The target is the ABC-type transport auxiliary lipoprotein component domain-containing protein from Vibrio.

Target sequence: MKKWLVFSLVALAGCSATPPASQLYVLPAPEATVRAPQTAPILVVRPVELAPYLDSAGLVYRTSDTQVIQTRQNLWAQNLSAQLTQRLVADLRSKQSQYWPVQLNPVMTSRGQPMLLVRVEQFNGSYTGNADISGEWTLVDAEGQIQQTQAFRHSVPLDSGGYPALVEALAQGFQQVTSQIAQTL

Starting minibinder sequence: MSEEELRRRRAELLRRAEELLREAARRGDERLARRVSMLIEALKDSADDDEAYEAVARRLRALIRRR

The two are predicted to dock like this:
Amino acid sequence: MKKWLVFSLVALAGCSATPPASQLYVLPAPEATVRAPQTAPILVVRPVELAPYLDSAGLVYRTSDTQVIQTRQNLWAQNLSAQLTQRLVADLRSKQSQYWPVQLNPVMTSRGQPMLLVRVEQFNGSYTGNADISGEWTLVDAEGQIQQTQAFRHSVPLDSGGYPALVEALAQGFQQVTSQIAQTL
Amino acid sequence: MSEEELRRRRAELLRRAEELLREAARRGDERLARRVSMLIEALKDSADDDEAYEAVARRLRALIRRR
Repeated sequence: MKKWLVFSLVALAGCSATPPASQLYVLPAPEATVRAPQTAPILVVRPVELAPYLDSAGLVYRTSDTQVIQTRQNLWAQNLSAQLTQRLVADLRSKQSQYWPVQLNPVMTSRGQPMLLVRVEQFNGSYTGNADISGEWTLVDAEGQIQQTQAFRHSVPLDSGGYPALVEALAQGFQQVTSQIAQTL
Repeated sequence: MSEEELRRRRAELLRRAEELLREAARRGDERLARRVSMLIEALKDSADDDEAYEAVARRLRALIRRR
């Protein structure tokens, strides 16, 4: 006679805000590296040191003389220090022949080898319309004595094109840093 | 402030910033165009971070007021 059994499963799909897709960036690949003769002395390159606010997955953008933001949706695909260290070694191998640069690794002792220390203090886009690249590098001899310390500061105009153009400008600025180091070694 | 009012104010800022960008492009003011273009992208990136959004928005509003 009477059959009243309709079980309606109404799935409450919560209206969740889907975050915008993140964009992932790498620094452009360096020019092909020409291997130097093995007779060049080894230069141990330590991991590039970043100012703490740069040690972030997000690209960094300066909004005033005293304020930065770390972006939420425009991210480094690889750790920034690792990328810069790899770029530094590759660029020095191609731009000078006084040394054979190698990254420090766990099976290597740096004692008895000259070392290159690089600290990056700015690596950011800016409200001024430029990319800012600044820091300092230090060459330490095999005996632990500082041979040279040199600051670097570059300001590269941003082309229109958003965060892709920022990554290109940052890469250009770092290429200037590695050229400066190579010329001075 | 309600979420609807916040969305309306943010949409208005974006519209005004895009108008300034078009004006800068028409005038051939490349420096202003570069600054506004990047600030618009940073504004969009900051949608989920109120502190970052306001830092960028403050810069954009300053540029708009000078017009």

No experiment stands behind the structures or binding outcomes described here; both are computed predictions.

## Design 1: E41K

The change is E41K, and the binder's predicted hold on the target becomes far looser. In the starting design, Glu41 on the binder's second helix rests against the target's Tyr163. With lysine there, no reliable bound arrangement emerges. The charge reversal may be responsible, although no specific lost interaction can be identified. The starting design remains the running best.

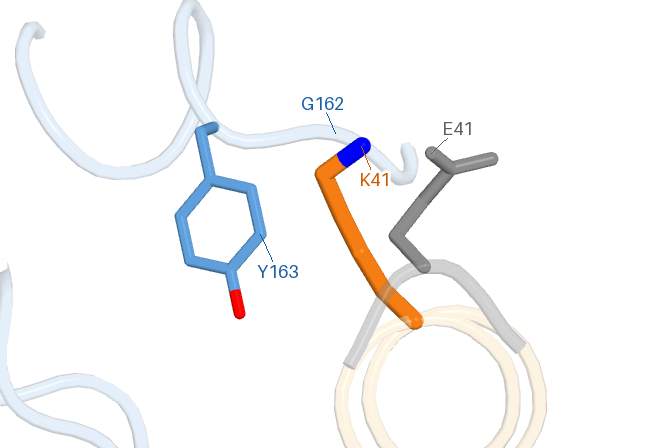
The E41K replacement near target Gly162 and Tyr163, with the old side chain in gray, the new one in orange and target residues in blue. In every panel, a dashed line is a polar contact in that particular model; the text counts only contacts that most of the models share.

## Design 2: K44R

For K44R, the predicted effect on binding is unfavorable. Lys44, also on the second helix, only grazes the target's Gln73, and arginine makes no persistent contact with the target. The replacement keeps the positive charge on a bulkier group, but so marginal a contact does little to explain the decline. Lysine stays.

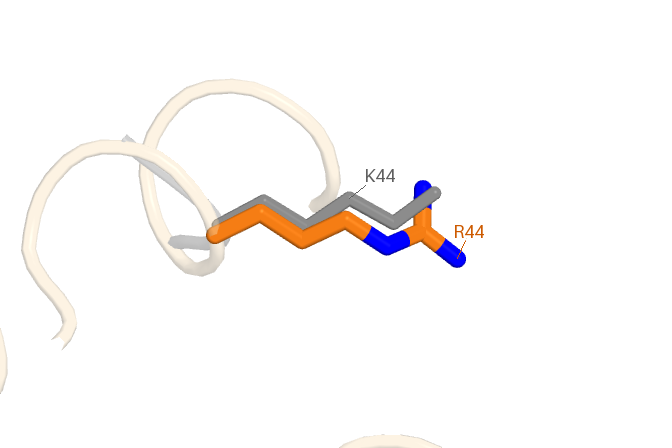
The K44R replacement, with no target residue near enough to be drawn.

## Design 3: R35Y

What R35Y does is greatly reduce predicted binding. Arg35, on the second helix, hydrogen-bonds to the backbone of target Tyr127 and lies against Thr128, whereas the tyrosine variant has no dependable docked structure. A rigid aromatic ring probably cannot reach this loop's backbone as the long, flexible arginine does. Arg35 is retained.

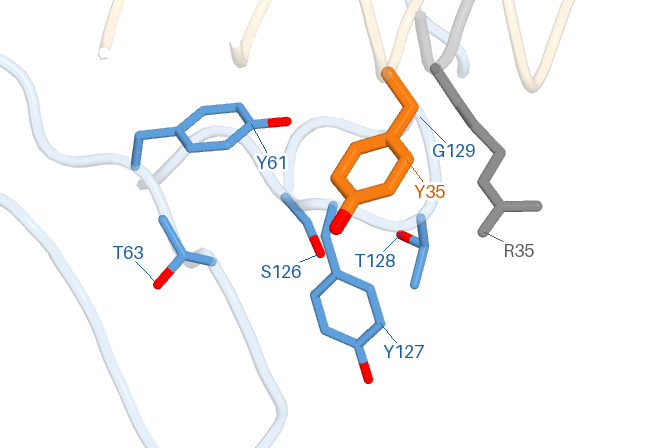
The R35Y replacement beside target Tyr61, Thr63 and the stretch from Ser126 to Gly129.

## Design 4: V56Q

After V56Q, the binder is expected to hold the target much more loosely than the running best does. Val56, on the third helix, lightly brushes target Thr63 and Ile69. With glutamine, the binder cannot be placed with confidence. A longer, polar side chain may fit poorly in this space or disturb the binder's own packing, and the replacement is dropped.

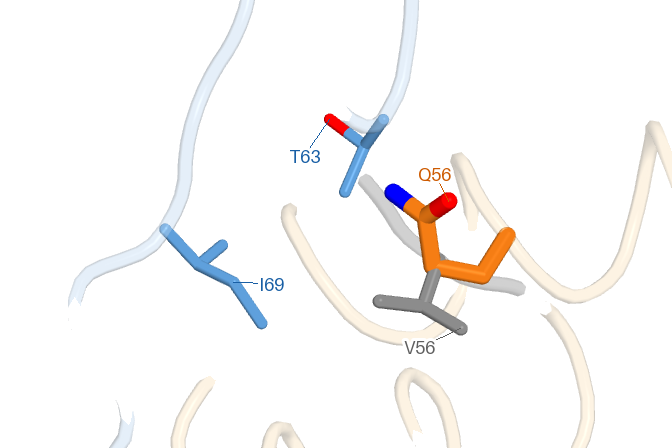
The V56Q replacement with target Thr63 and Ile69.

## Design 5: A42L

Set against the running best, the A42L variant is predicted to bind more tightly. Ala42, on the second helix, touches only the target's Tyr61, while leucine also reaches Ile69 and Tyr163. It appears to fill a hydrophobic space that a methyl group leaves largely empty. Elsewhere, binder Arg34 now meets target Ser160, and binder Ser37 lies against target Gly161 and hydrogen-bonds to its backbone. This design becomes the running best.

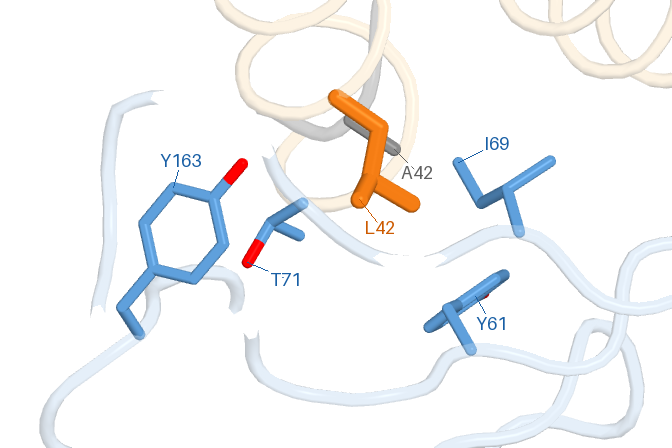
The A42L replacement among target Tyr61, Ile69, Thr71 and Tyr163.

## Design 6: R59Q

Relative to the running best, R59Q is predicted to be detrimental to binding. Like Arg59 on the third helix, glutamine hydrogen-bonds to the backbone of target Thr63 and rests on Tyr127, so the local contacts do not explain the result. Farther away, binder Ser37 loses its hydrogen bond to target Gly161, and binder Met38 loses contact with the same glycine. The shorter, neutral side chain may seat the binder differently. Arginine is kept.

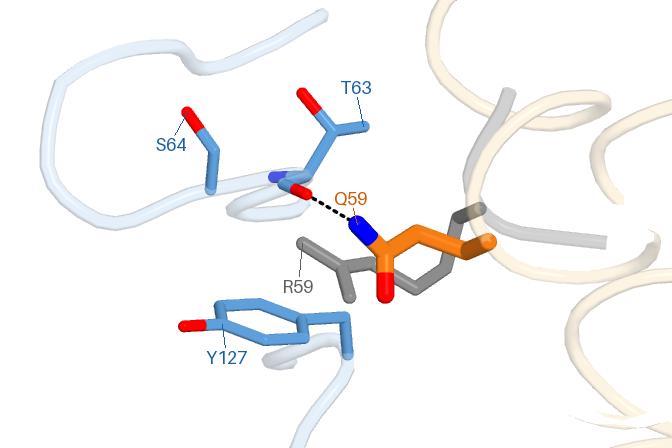
The R59Q replacement beside target Thr63, Ser64 and Tyr127.

## Design 7: E41G

With the change to E41G, the modelled hold on the target is far looser. In the running best, Glu41 lies against target Tyr163 and hydrogen-bonds to it through the binder's backbone. Glycine maintains neither interaction. Binder Arg34 also loses its hydrogen bond to target Leu158, and binder Ser37 parts from Gly161. Removing the side chain takes away packing surface and probably destabilizes the helix as well. Glu41 stays.

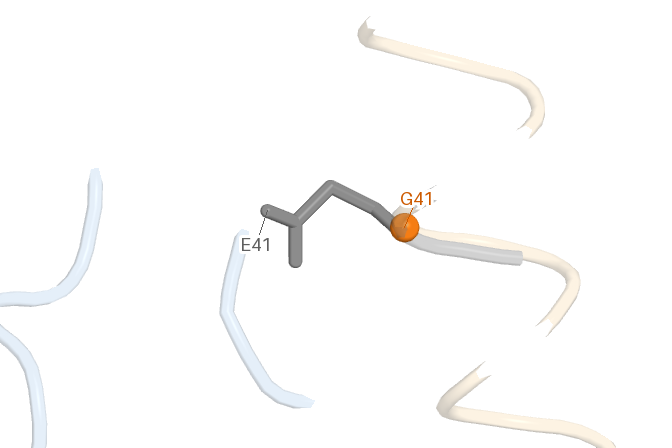
The E41G replacement, with the old binder laid onto the new pose and no target residue close enough to draw.

## Design 8: K44E

The computed effect of K44E on binding is favorable. Neither lysine nor glutamate has a lasting target contact in this comparison, so direct interactions do not account for the gain. Since arginine fares worse here, a preference for negative charge is plausible, perhaps through longer-range attraction to the target's Arg72 or a better charge balance in the arginine-rich binder. The running best now carries A42L and K44E.

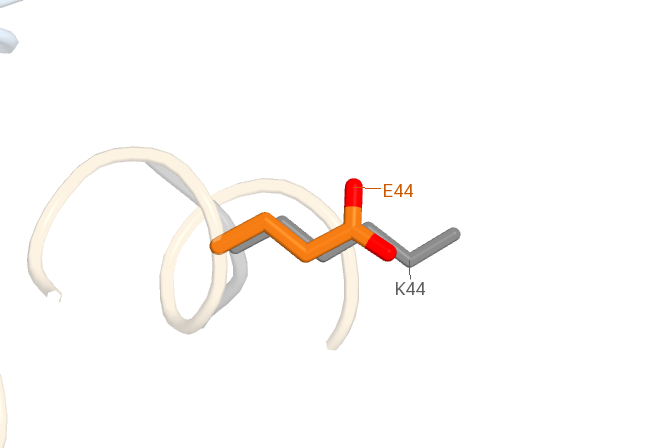
The K44E replacement, with no target residue within drawing distance.

## Design 9: L42I

L42I sharply reduces predicted binding. In the current model, Leu42 sits against target Tyr61 and Tyr163; isoleucine touches Tyr61 and Ile69 but misses Tyr163. Binder Glu41 loses both its packing and its hydrogen bond with Tyr163, and binder Asp45 no longer rests on target Arg72. The two isomers are equally large, so shape is the likely cause: isoleucine branches next to the backbone, while leucine carries its bulk farther out. Leucine is retained.

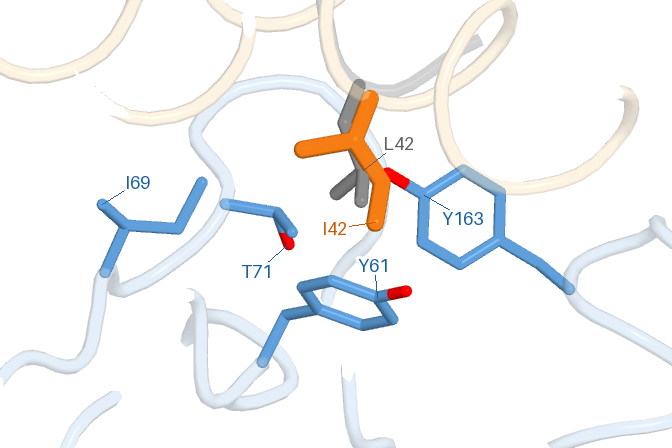
The L42I replacement among target Tyr61, Ile69, Thr71 and Tyr163.

## Design 10: E41D

After E41D, the binder is predicted to hold the target more loosely than the running best does. Aspartate preserves both the backbone hydrogen bond and the packing with target Tyr163, leaving no obvious missing contact. Its shorter side chain may cover the ring less well, and it is generally less favorable in a helix. The penalty is smaller than for lysine or glycine, suggesting that both charge and length matter. Glu41 remains.

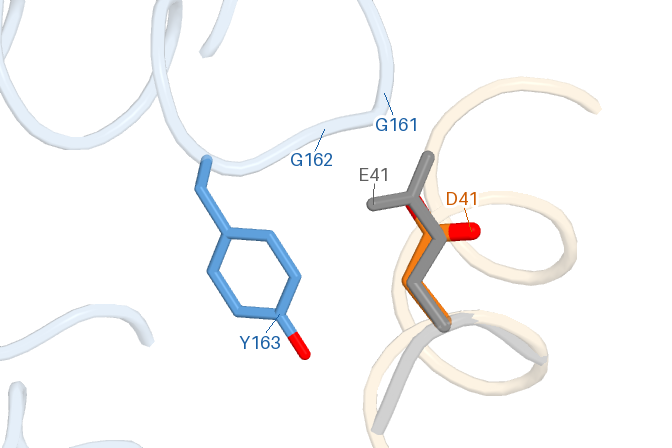
The E41D replacement beside target Gly161, Gly162 and Tyr163.

## Design 11: S46L

The S46L variant and the running best are predicted to bind about equally well. Ser46, on the second helix, scarcely reaches the target's Ile69, whereas leucine packs against it. The position accepts a larger hydrophobic group, but the added contact brings no evident benefit, perhaps because it lies at the edge of the interface. Serine is kept.

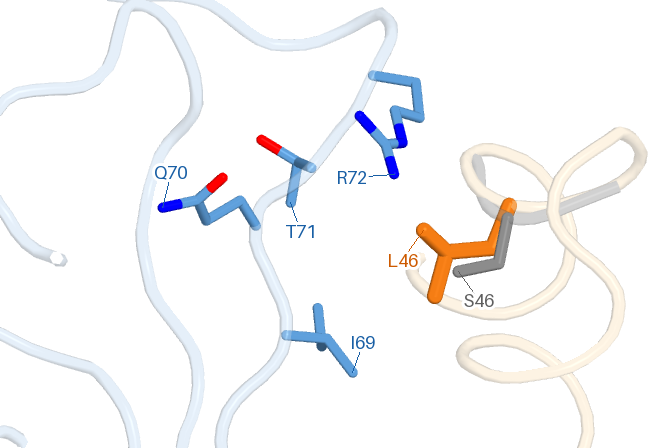
The S46L replacement beside target Ile69, Gln70, Thr71 and Arg72.

## Design 12: D45Y

D45Y is expected to be highly detrimental to binding. Asp45, on the second helix, nestles against target Thr71, Arg72 and Gln73. It hydrogen-bonds to the backbone of Arg72, Gln73 and Asn74, and to the Asn74 side chain. The tyrosine variant yields no trustworthy complex. A compact carboxylate is well suited to accepting hydrogen bonds from a loop's backbone amides, an arrangement that a bulky ring probably cannot reproduce. Asp45 stays.

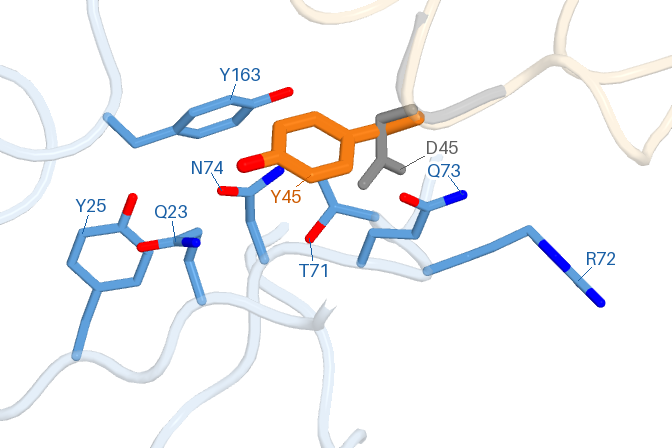
The D45Y variant laid onto the earlier design's pose, with target residues including Thr71, Arg72, Gln73, Asn74 and Tyr163.

## Design 13: A52F

The change is A52F, and the predicted hold on the target is much looser. Ala52, on the third helix, sits against target Ile69. Phenylalanine keeps that contact and adds Thr71, so lost packing at this position is not the explanation. The ring may simply be too large for a place where the helix approaches the target closely. Alanine is retained.

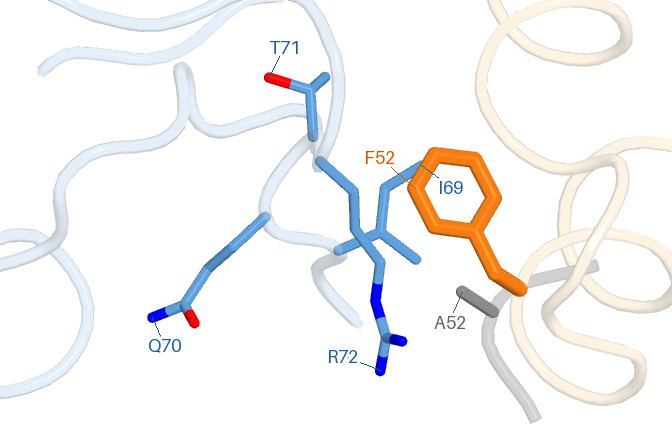
The A52F replacement beside the target stretch from Ile69 to Arg72.

## Design 14: L39W

For L39W, the modelled effect on binding is unfavorable. Leu39, on the second helix, lies against target Tyr61, while tryptophan meets Thr63 and Tyr127 instead. Binder Arg34 gains a hydrogen bond to the backbone of target Asp159, but binder Arg31 loses one to the backbone of Thr128. The large indole seems to require a rearrangement that costs more than its new contacts return. Leu39 remains.

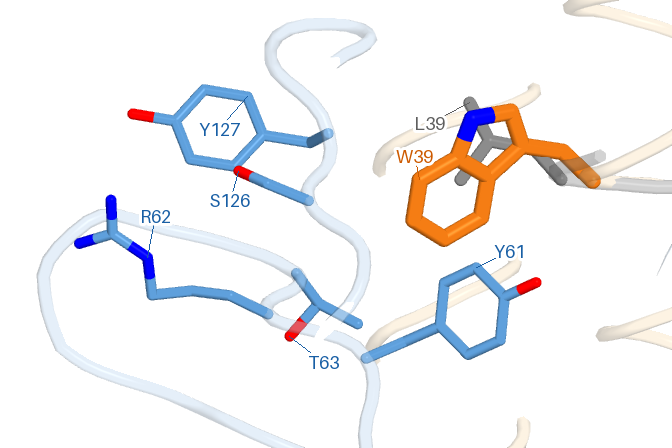
The L39W replacement among target Tyr61, Arg62, Thr63, Ser126 and Tyr127.

## Design 15: D45Q

What D45Q does is severely reduce predicted binding. Glutamine abandons aspartate's network with target Thr71 to Asn74, instead touching Gly162 and Tyr163 and hydrogen-bonding to the Tyr163 backbone.

The binder shifts on the target. Its Met38 gains contact with Ser160, its Leu39 with Tyr127, and its Glu41 bonds to the Gly161 backbone. Meanwhile its Arg31 loses the bond to Thr128, and its Arg34 leaves Asp159 and Ser160. Together with the tyrosine result, this suggests that the loop needs a short, charged acceptor and that polarity alone is insufficient. Aspartate is kept.

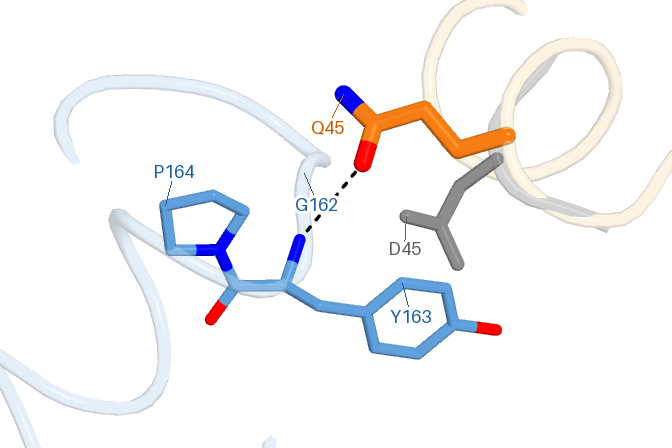
The D45Q replacement near target Gly162, Tyr163 and Pro164, with the old binder laid onto the new pose.

## Design 16: A52I

After A52I, the binder is expected to hold the target far more loosely than the running best does. Isoleucine gives up alanine's contact with target Ile69 and touches Arg72 instead. Binder Ala55 separates from target Thr63, and binder Arg31 loses its hydrogen bond to Thr128. As with phenylalanine, the likely problem is excess bulk, which here seems to lever the third helix off the target's strands. Ala52 stays.

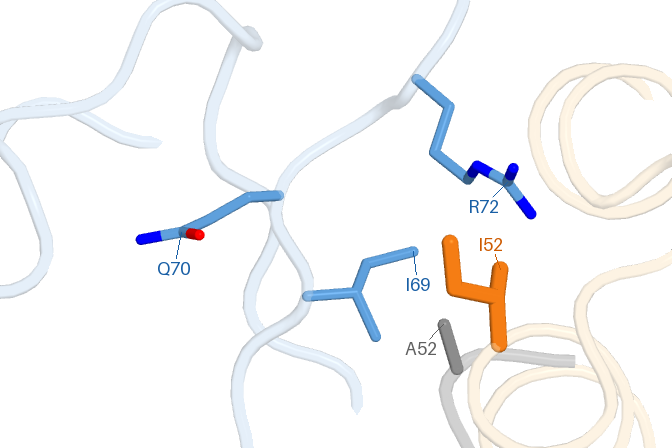
The A52I replacement with target Ile69, Gln70 and Arg72.

## Design 17: R34I

Compared with the running best, the R34I variant is predicted to bind more tightly. Arg34, on the second helix, hydrogen-bonds to the backbone of target Leu158 and lies along Asp159 and Ser160. Isoleucine gives up the bond and packs against Leu158 as well as Asp159 and Ser160.

Binder Arg31 exchanges its bond to the target's Thr128 backbone for bonds to the backbones of Gly129 and Leu158, while binder Leu39 loses contact with target Tyr61. The gain plausibly comes from a division of labor, with isoleucine covering the loop and Arg31 taking over its hydrogen bonding. The replacement is carried forward.

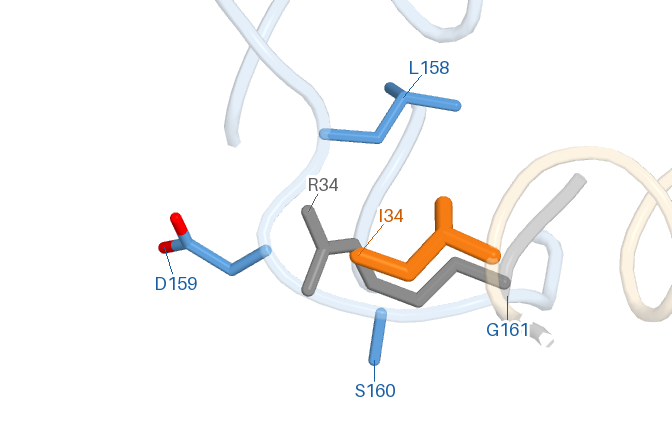
The R34I replacement beside target Leu158, Asp159, Ser160 and Gly161.

## The resulting design

The overall best design combines R34I, A42L and K44E. It is predicted to bind far better than the starting design, and its interface is modelled with confidence.

Final sequence: MSEEELRRRRAELLRRAEELLREAARRGDERLAIRVSMLIELLEDSADDDEAYEAVARRLRALIRRR

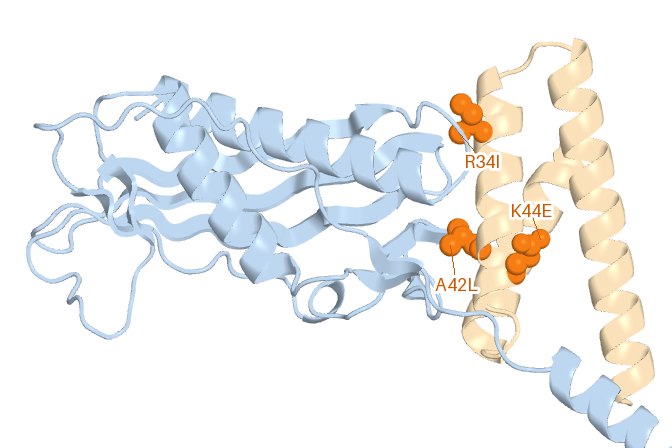
The whole final complex, with the target in pale blue, the binder in pale orange and side chains that differ from the start as orange spheres.

## What the target asks of a binder

The predictions favor an interface carried mainly by the binder's second helix. At its center, Leu42 fits among target Tyr61, Ile69 and Tyr163, and neither alanine nor isoleucine does as well. Glu41 is the preferred neighbor of Tyr163. The untested Met38 adds packing against both tyrosines and the target's Gly161 and Gly162.

On either side, the models favor side chains matched to the target's loops. Binder Asp45 supplies a short carboxylate to the Arg72 to Asn74 backbone, and binder Asp49, also untested, forms a salt bridge with Arg72. At the other end, binder Arg35 bonds to the Tyr127 backbone, Arg31 bonds to Gly129, Asn130 and Leu158, and the hydrophobic Ile34 covers Leu158 to Ser160.

On the third helix, the predictions favor a small residue at 52 against target Ile69, valine over glutamine at 56, and arginine over glutamine at 59 beside target Thr63 and Tyr127. At the margins, glutamate is preferred to either basic residue tried at 44, while 46 tolerates serine or leucine.

The replacements to avoid, on this computed evidence, are the aromatics tried at 35, 39 and 52, isoleucine at 42 or 52, and those that change the acids at 41 and 45. Extra contacts do not by themselves improve predicted binding; added bulk appears to help only where there is room for it and the surrounding loops remain engaged.